# Editing a minibinder against a Pseudomonas zinc-binding dehydrogenase

Target sequence, possibly a single domain of the dehydrogenase: MWTNLFEHDRLLPGETVLVHGGSSGIGLTAIQLANQFGARVLATAGSEAKLETCSSAGTSRAINYREEDFAEVVWAETEGKGVNLILNHGRG

Starting binder, 90 residues: SGLARALLMLESLGEGEARSIEVVIGGRTYRLDARIEFDSDEDEYYITVDLYDITDGEPRFVMFIRNVASDPYDDNAVDYRQEVRAQAQQ

Folding the sequences together gives this model.
């Protein structure tokens, strides 16, 4: 890429965001905002109830980090490209 | 990207803080006003976001988001060190 692809990213198609702790308030807000702009959102949470909360907010893949290796799931979902952004909010 | 900057701003927001950012997404310019406020009636912090499209000068409302920010089931136990593996595919 002659120009850095990040600067050309008009962004909505093809951008993927991973939101850790997606059922938290900041996590849900991030999911809703990213979904508003058409980004693909992957989220992690530790229980099925939390995963349903993430899905309701617009997550296209909700990953139970207690049952799956989220890095492997992300790799497969992004066809080897990884994500454009990882959010790690929610550290208490 | 503009979306990335907006999401990172949310991540940096603390209780009682308010921030605004202007970002370009998809060729349009947006203002995002975010804050985490305490609601004394519910004894909870809430995060709220007002999103406006300001491309043409006058703010045009796009959306309002409100969620409980002091979520007691915070997933801060998520092992984010696993994300290193997702990026290390050389």
């Amino acid at each position: 890429m002659w120009t850095n692809l990040f600067e050309h990213d008009r962004l909505l198609p093809g951008e993927t965001v991973l939101v850790h702790g997606g059922s938290s308030g900041i996590g849900l807000t991030a999911i809703q905002l990213a979904n508003q702009f058409g980004a693909r959102v992957l989220a992690t949470a530790g229980s099925e109830a939390k995963l349903e909360t993430c899905s309701s907010a617009g997550t296209s893949r909700a990953i139970n980090y207690r049952e799956e290796d989220f890095a492997e799931v992300v790799w497969a979902e992004t066809e080897g490209k990884g994500v454009n952004l990882i959010l790690n909010h929610g550290r208490g | 990207s503009g979306l990335a900057r907006a999401l990172l701003m949310l991540e940096s927001l603390g209780e009682g803080e308010a921030r605004s950012i202007e970002v370009v997404i998809g060729g349009r310019t947006y203002r995002l006003d975010a804050r985490i406020e305490f609601d004394s009636d519910e004894d909870e912090y809430y995060i709220t976001v007002d999103l406006y499209d300001i491309t043409d000068g006058e703010p045009r409302f796009v959306m309002f988001i409100r969620n409980v920010a002091s979520d007691p089931y915070d997933d801060n136990a998520v092992d984010y060190r696993q994300e290193v593996r997702a990026q290390a595919q050389q």

The site centered on a target helix running through G25, T29, A30, L33 and F37, alongside strand residues V17, L85 and L87. The binder's first helix lay against both elements, its sheet covered the target helix, and one of its loops reached target G21 and K50. All structures and binding effects described here were computed, not measured.

## L3->A and L7->V

Both edits shortened leucines in the binder's first helix. L3 had touched target A34 and F37, and L7 had sat among target V17, A30, L33, L85 and L87. The design scored far below the start. The binder shifted, with A3 retaining only F37 and V7 only L85 and L87. Lost hydrophobic packing was the likely cause, though the edits' effects could not be separated.

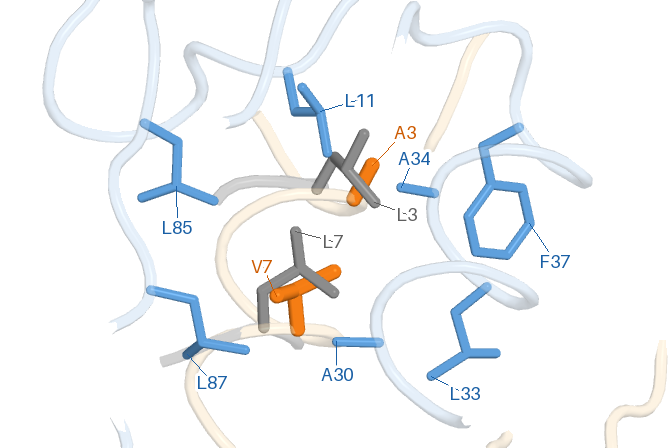
L3->A and L7->V, with old side chains gray, new ones orange, and target residues including L33, F37 and L87 blue. Each close-up shows one of several predicted models, with close polar atoms joined by dashes; some don't hold up in repeat predictions, and the text doesn't count them.

## Y30->K

Binder Y30, on the second strand, had rested against target F37. With lysine there, the design was far less likely to bind, by the model. No reliable placement emerged, so the contacts offered no explanation, but a flexible, charged side chain was plausibly a poor partner for phenylalanine.

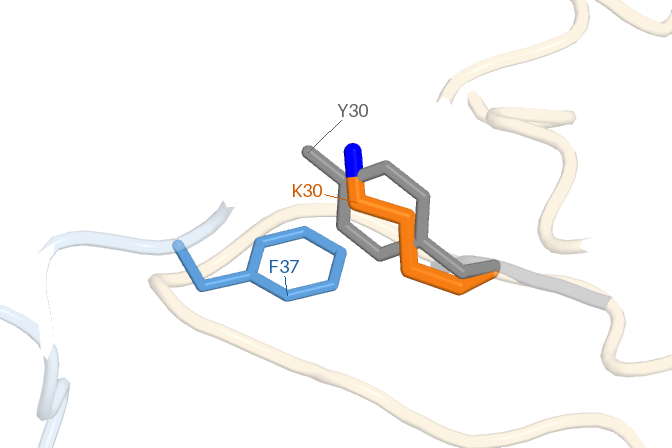
Y30->K beside target F37, with the variant laid onto the earlier pose.

## G26->R

Binder G26, in a loop, had made no lasting contact with the target. The arginine design was predicted to bind better and became the best design so far. R26 lay against target L12 and hydrogen-bonded to the backbone of target F37, suggesting that its reach extended the interface. The binder also shifted, and in this pose its P72 formed backbone hydrogen bonds with target G25 and I26.

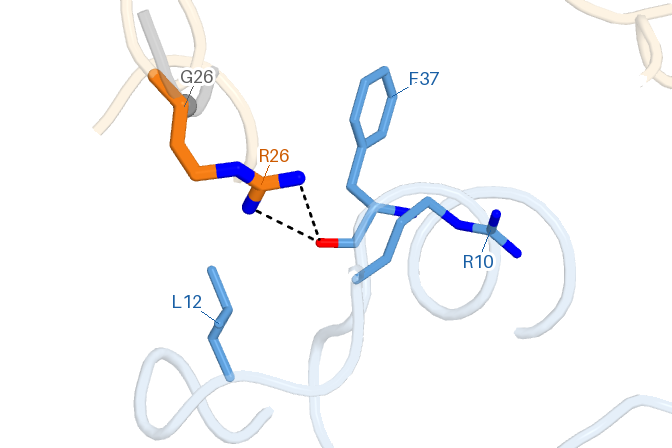
G26->R with target R10, L12 and F37.

## S1->K and Y30->W

With R26 carried forward, these edits replaced binder S1, which had hydrogen-bonded to target E15, and Y30, the neighbor of target F37. The modelled interface deteriorated. K1 only grazed E15 despite their opposite charges. W30 still met F37, but the binder moved and lost its P72 hydrogen bonds. Either the missing serine bond or the bulkier ring could have been responsible.

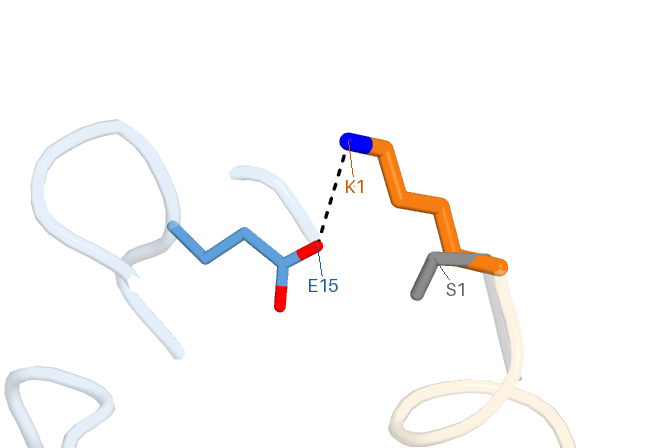
S1->K next to target E15.

## D71->A

Binder loop residue D71 had no persistent partner on the target. Its replacement by alanine was disfavored by the calculation. A71 found no partner either, but the pose changed, costing the P72 hydrogen bonds and the contact between binder Y73 and target I26. Aspartate may have helped indirectly by shaping the loop.

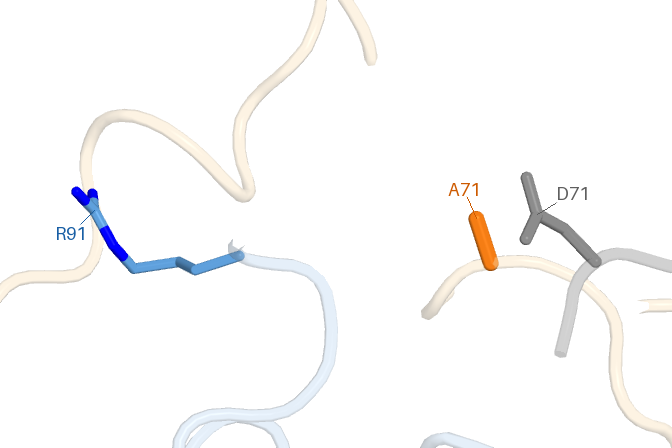
D71->A with target R91.

## N67->I and Q82->R

In the binder's sheet, N67 had hydrogen-bonded to target T29 and Q32, and Q82 to the same Q32. The edited design scored below the best design so far. I67 touched target G25 and L28, while R82 had no stable contact. The added nonpolar packing apparently did not repay the lost hydrogen bonds.

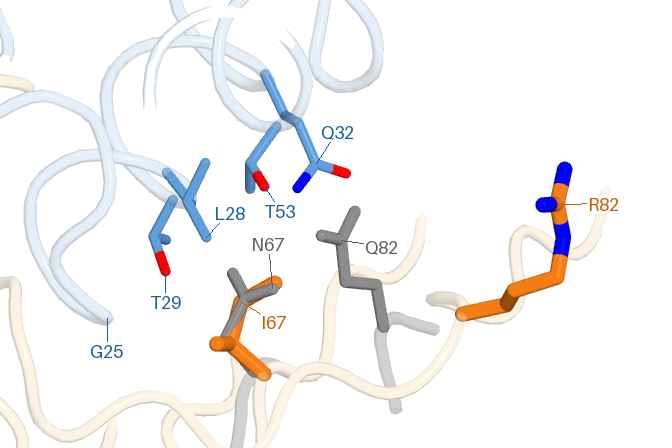
N67->I and Q82->R with target G25, L28, T29, Q32 and T53.

## L7->E

This edit put a charge where binder L7 had nestled among target V17, A30, L33, L85 and L87. Predicted binding was far worse. In a shifted pose, E7 touched only target L87 and H89, and binder L8 and L10 lost contacts too. Burying a carboxylate in this nonpolar patch was probably too costly.

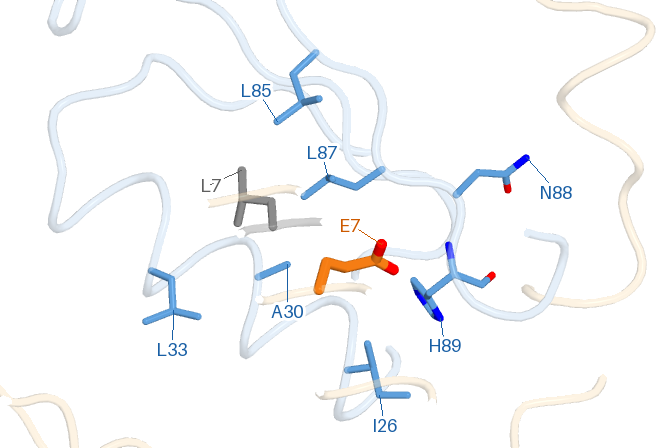
L7->E with target residues including A30, L33, L85, L87 and H89.

## R26->G and P72->R

Binder R26, which had reached target L12 and F37, reverted to glycine, and arginine replaced P72, the backbone partner of target G25 and I26. The calculation disfavored the pair. Neither new residue held a contact, and the binder moved. The reversion undid an earlier gain and probably contributed, leaving the share of P72->R uncertain.

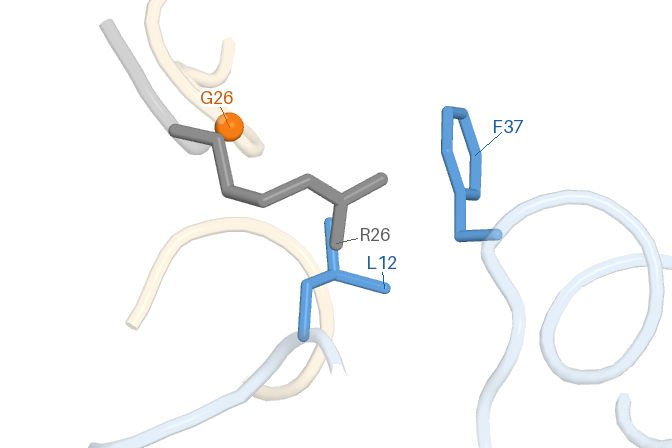
R26->G with target L12 and F37.

## D71->Y and Y73->N

These edits flanked binder P72. D71 had lacked a regular contact, whereas Y73 had leaned on target I26 and R91. By the model, this design was less likely to bind. Y71 gained no partner, N73 only brushed target K50, and the P72 hydrogen bonds vanished as the pose changed. Either edit may have unseated the loop.

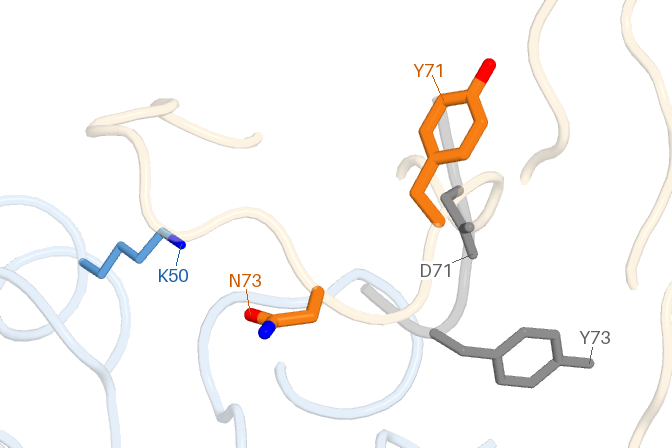
D71->Y and Y73->N with target K50, the old binder laid onto the new pose.

## L8->A and P72->L

Binder L8 had touched target L85 from the first helix, while P72 had bonded to target G25 and I26. Together, the edits worsened predicted binding. The binder shifted, A8 lost contact, and L72 merely skimmed target S24. Proline's rigidity may have positioned the loop for backbone bonding, but the smaller helix residue could also have mattered.

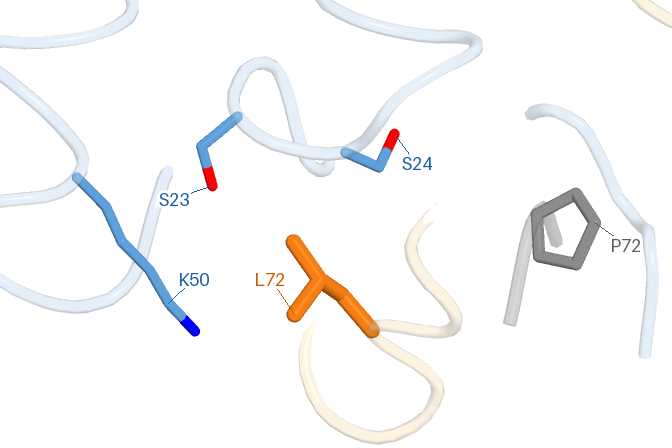
P72->L with target S23, S24 and K50, the old binder laid onto the new pose.

## D74->N

Binder D74 had only fringe contacts with target S24 and R91. The asparagine design scored about level with the best design so far and was not kept. N74 still grazed S24, so the charge at this loop position seemed to matter little.

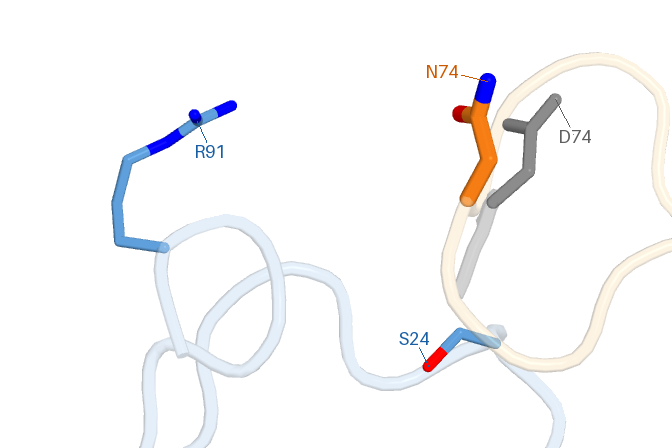
D74->N with target S24 and R91.

## Y30->E

Glutamate replaced the binder tyrosine that lay against target F37. The modelled interface deteriorated. E30 still reached F37, but the binder moved, losing its P72 hydrogen bonds and the contact of R26 with target L12. Taken with the lysine and tryptophan designs, this suggested that a ring of tyrosine's size suited the position.

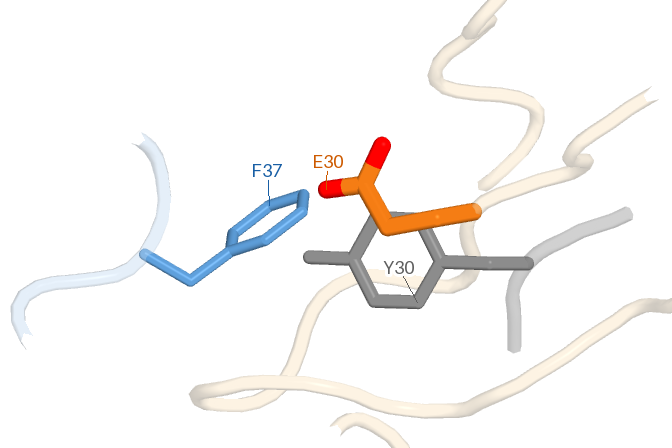
Y30->E beside target F37.

## Y73->A

This edit removed the binder ring that had rested on target I26 and R91. The design was predicted to bind worse. A73 scarcely reached target K50, and the shifted loop lost the P72 hydrogen bonds and the contact of D75 with target G21. The tyrosine probably helped seat the whole loop.

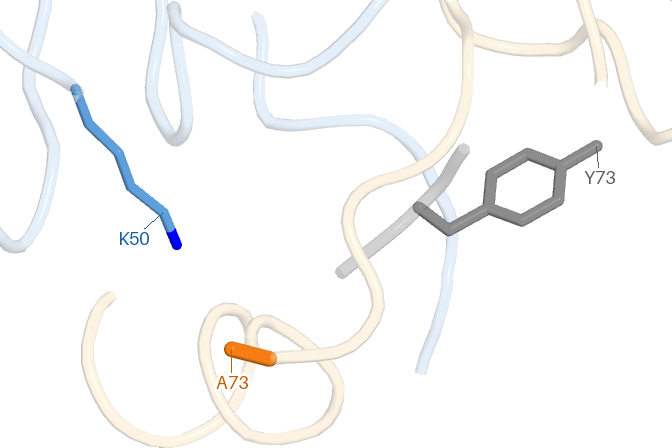
Y73->A with target K50, the old binder laid onto the new pose.

## D75->T

Binder D75 had touched target G21 and made a backbone hydrogen bond to target S23. Threonine was disfavored by the calculation. T75 kept neither contact, and the pose shifted. Its branched side chain, or the loss of charge, may have altered the loop's conformation.

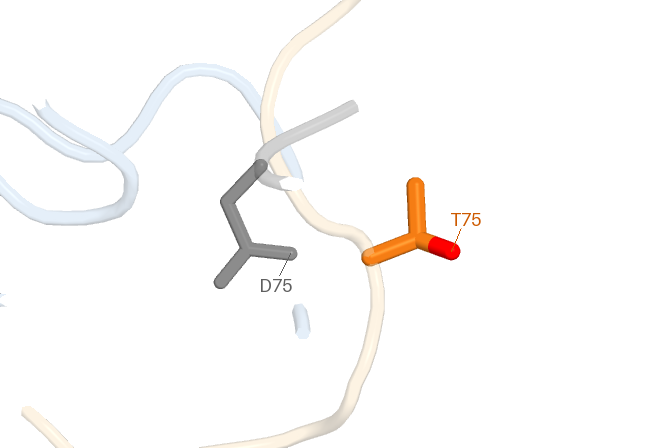
D75->T with the old binder laid onto the new pose and no target residue close enough to draw.

## A77->G

Binder loop residue A77 had no consistent contact with the target. Glycine left predicted binding essentially unchanged, and the edit was not carried forward. G77 also had no partner, so the methyl group appeared dispensable.

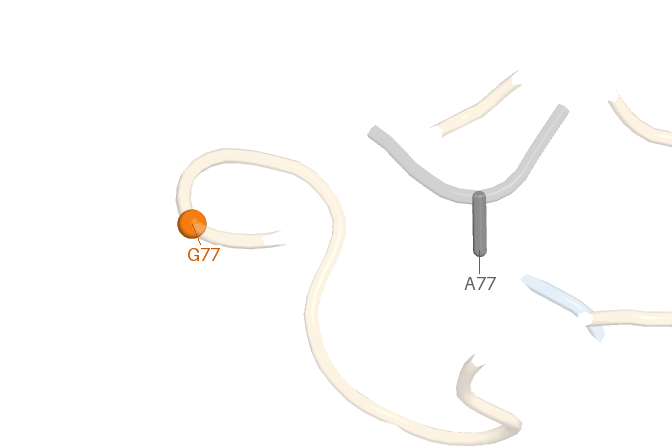
A77->G with the old binder laid onto the new pose and no target residue within drawing range.

## E11->D and D79->V

Binder E11, in the first helix, had touched target L87, N88 and H89, hydrogen-bonding to the backbone of the latter two. Binder loop residue D79 had no settled contact. This design scored above the best design so far and replaced it. D11 gave up N88 but still touched L87 and bonded to both the backbone and side chain of H89, while V79 met target L28. The shorter acid's geometry, the new hydrophobic contact, or both could have supplied the gain.

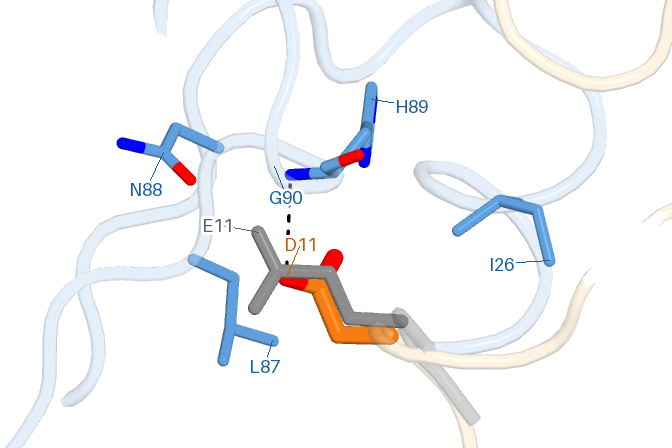
E11->D with target I26, L87, N88, H89 and G90.

## A4->L and L10->G

These first-helix edits were made with D11, R26 and V79 in place. Binder A4 had grazed target L85, and L10 had covered target T29 and A30. The modelled interface deteriorated sharply. G10 made no lasting contact, and in the shifted pose L4 met target A30, L33 and L87, while binder L7 lost A30 and L33. The new leucine may have displaced L7, and glycine may have loosened the helix.

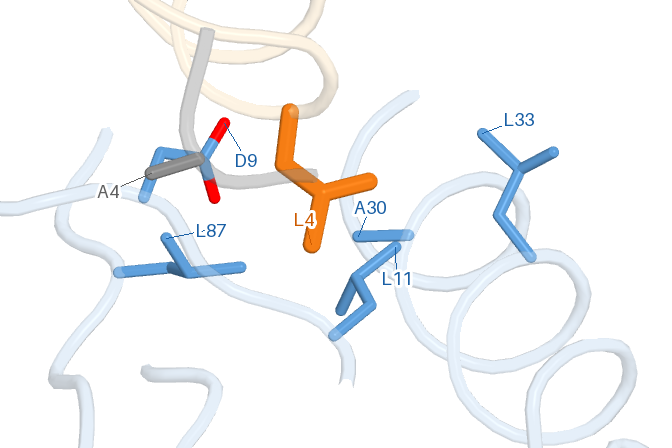
A4->L with target D9, L11, A30, L33 and L87, the old binder laid onto the new pose.

## The resulting design

The best design overall carried E11->D, G26->R and D79->V. It had a confidently modelled interface and was predicted to bind far better than the start.

Final sequence: SGLARALLMLDSLGEGEARSIEVVIRGRTYRLDARIEFDSDEDEYYITVDLYDITDGEPRFVMFIRNVASDPYDDNAVVYRQEVRAQAQQ

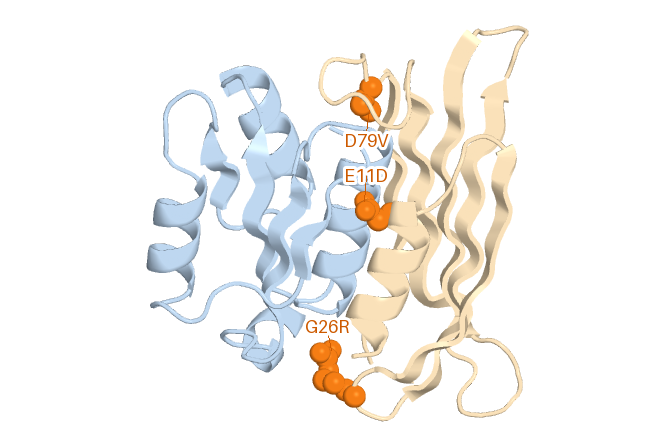
The whole final complex, with the target pale blue, the binder pale orange, and side chains that differ from the start as orange spheres.

## What the target asked of a binder

The predictions favored a hydrophobic center, with binder L7 among target V17, A30, L33, L85 and L87, supported by binder leucines 3, 8 and 10. Around target F37, they favored tyrosine at binder position 30 and arginine at 26.

Polar contacts bordered this center: binder S1 with target E15, binder N67 with target T29 and Q32, and binder Q82 with that same Q32. Binder D11 at target H89 and V79 at target L28 were favored as a pair. The binder loop near target G21 to I26 fared best with D71, P72, Y73 and D75 retained, while positions 74 and 77 tolerated small edits. Evidence for binder positions 1, 3, 8, 10, 67, 72 and 82 came only from paired edits.

The predictions argued against shrinking the helix leucines, placing charge at binder position 7 or 30, and assuming that a residue without target contacts, such as binder D71, was free to change.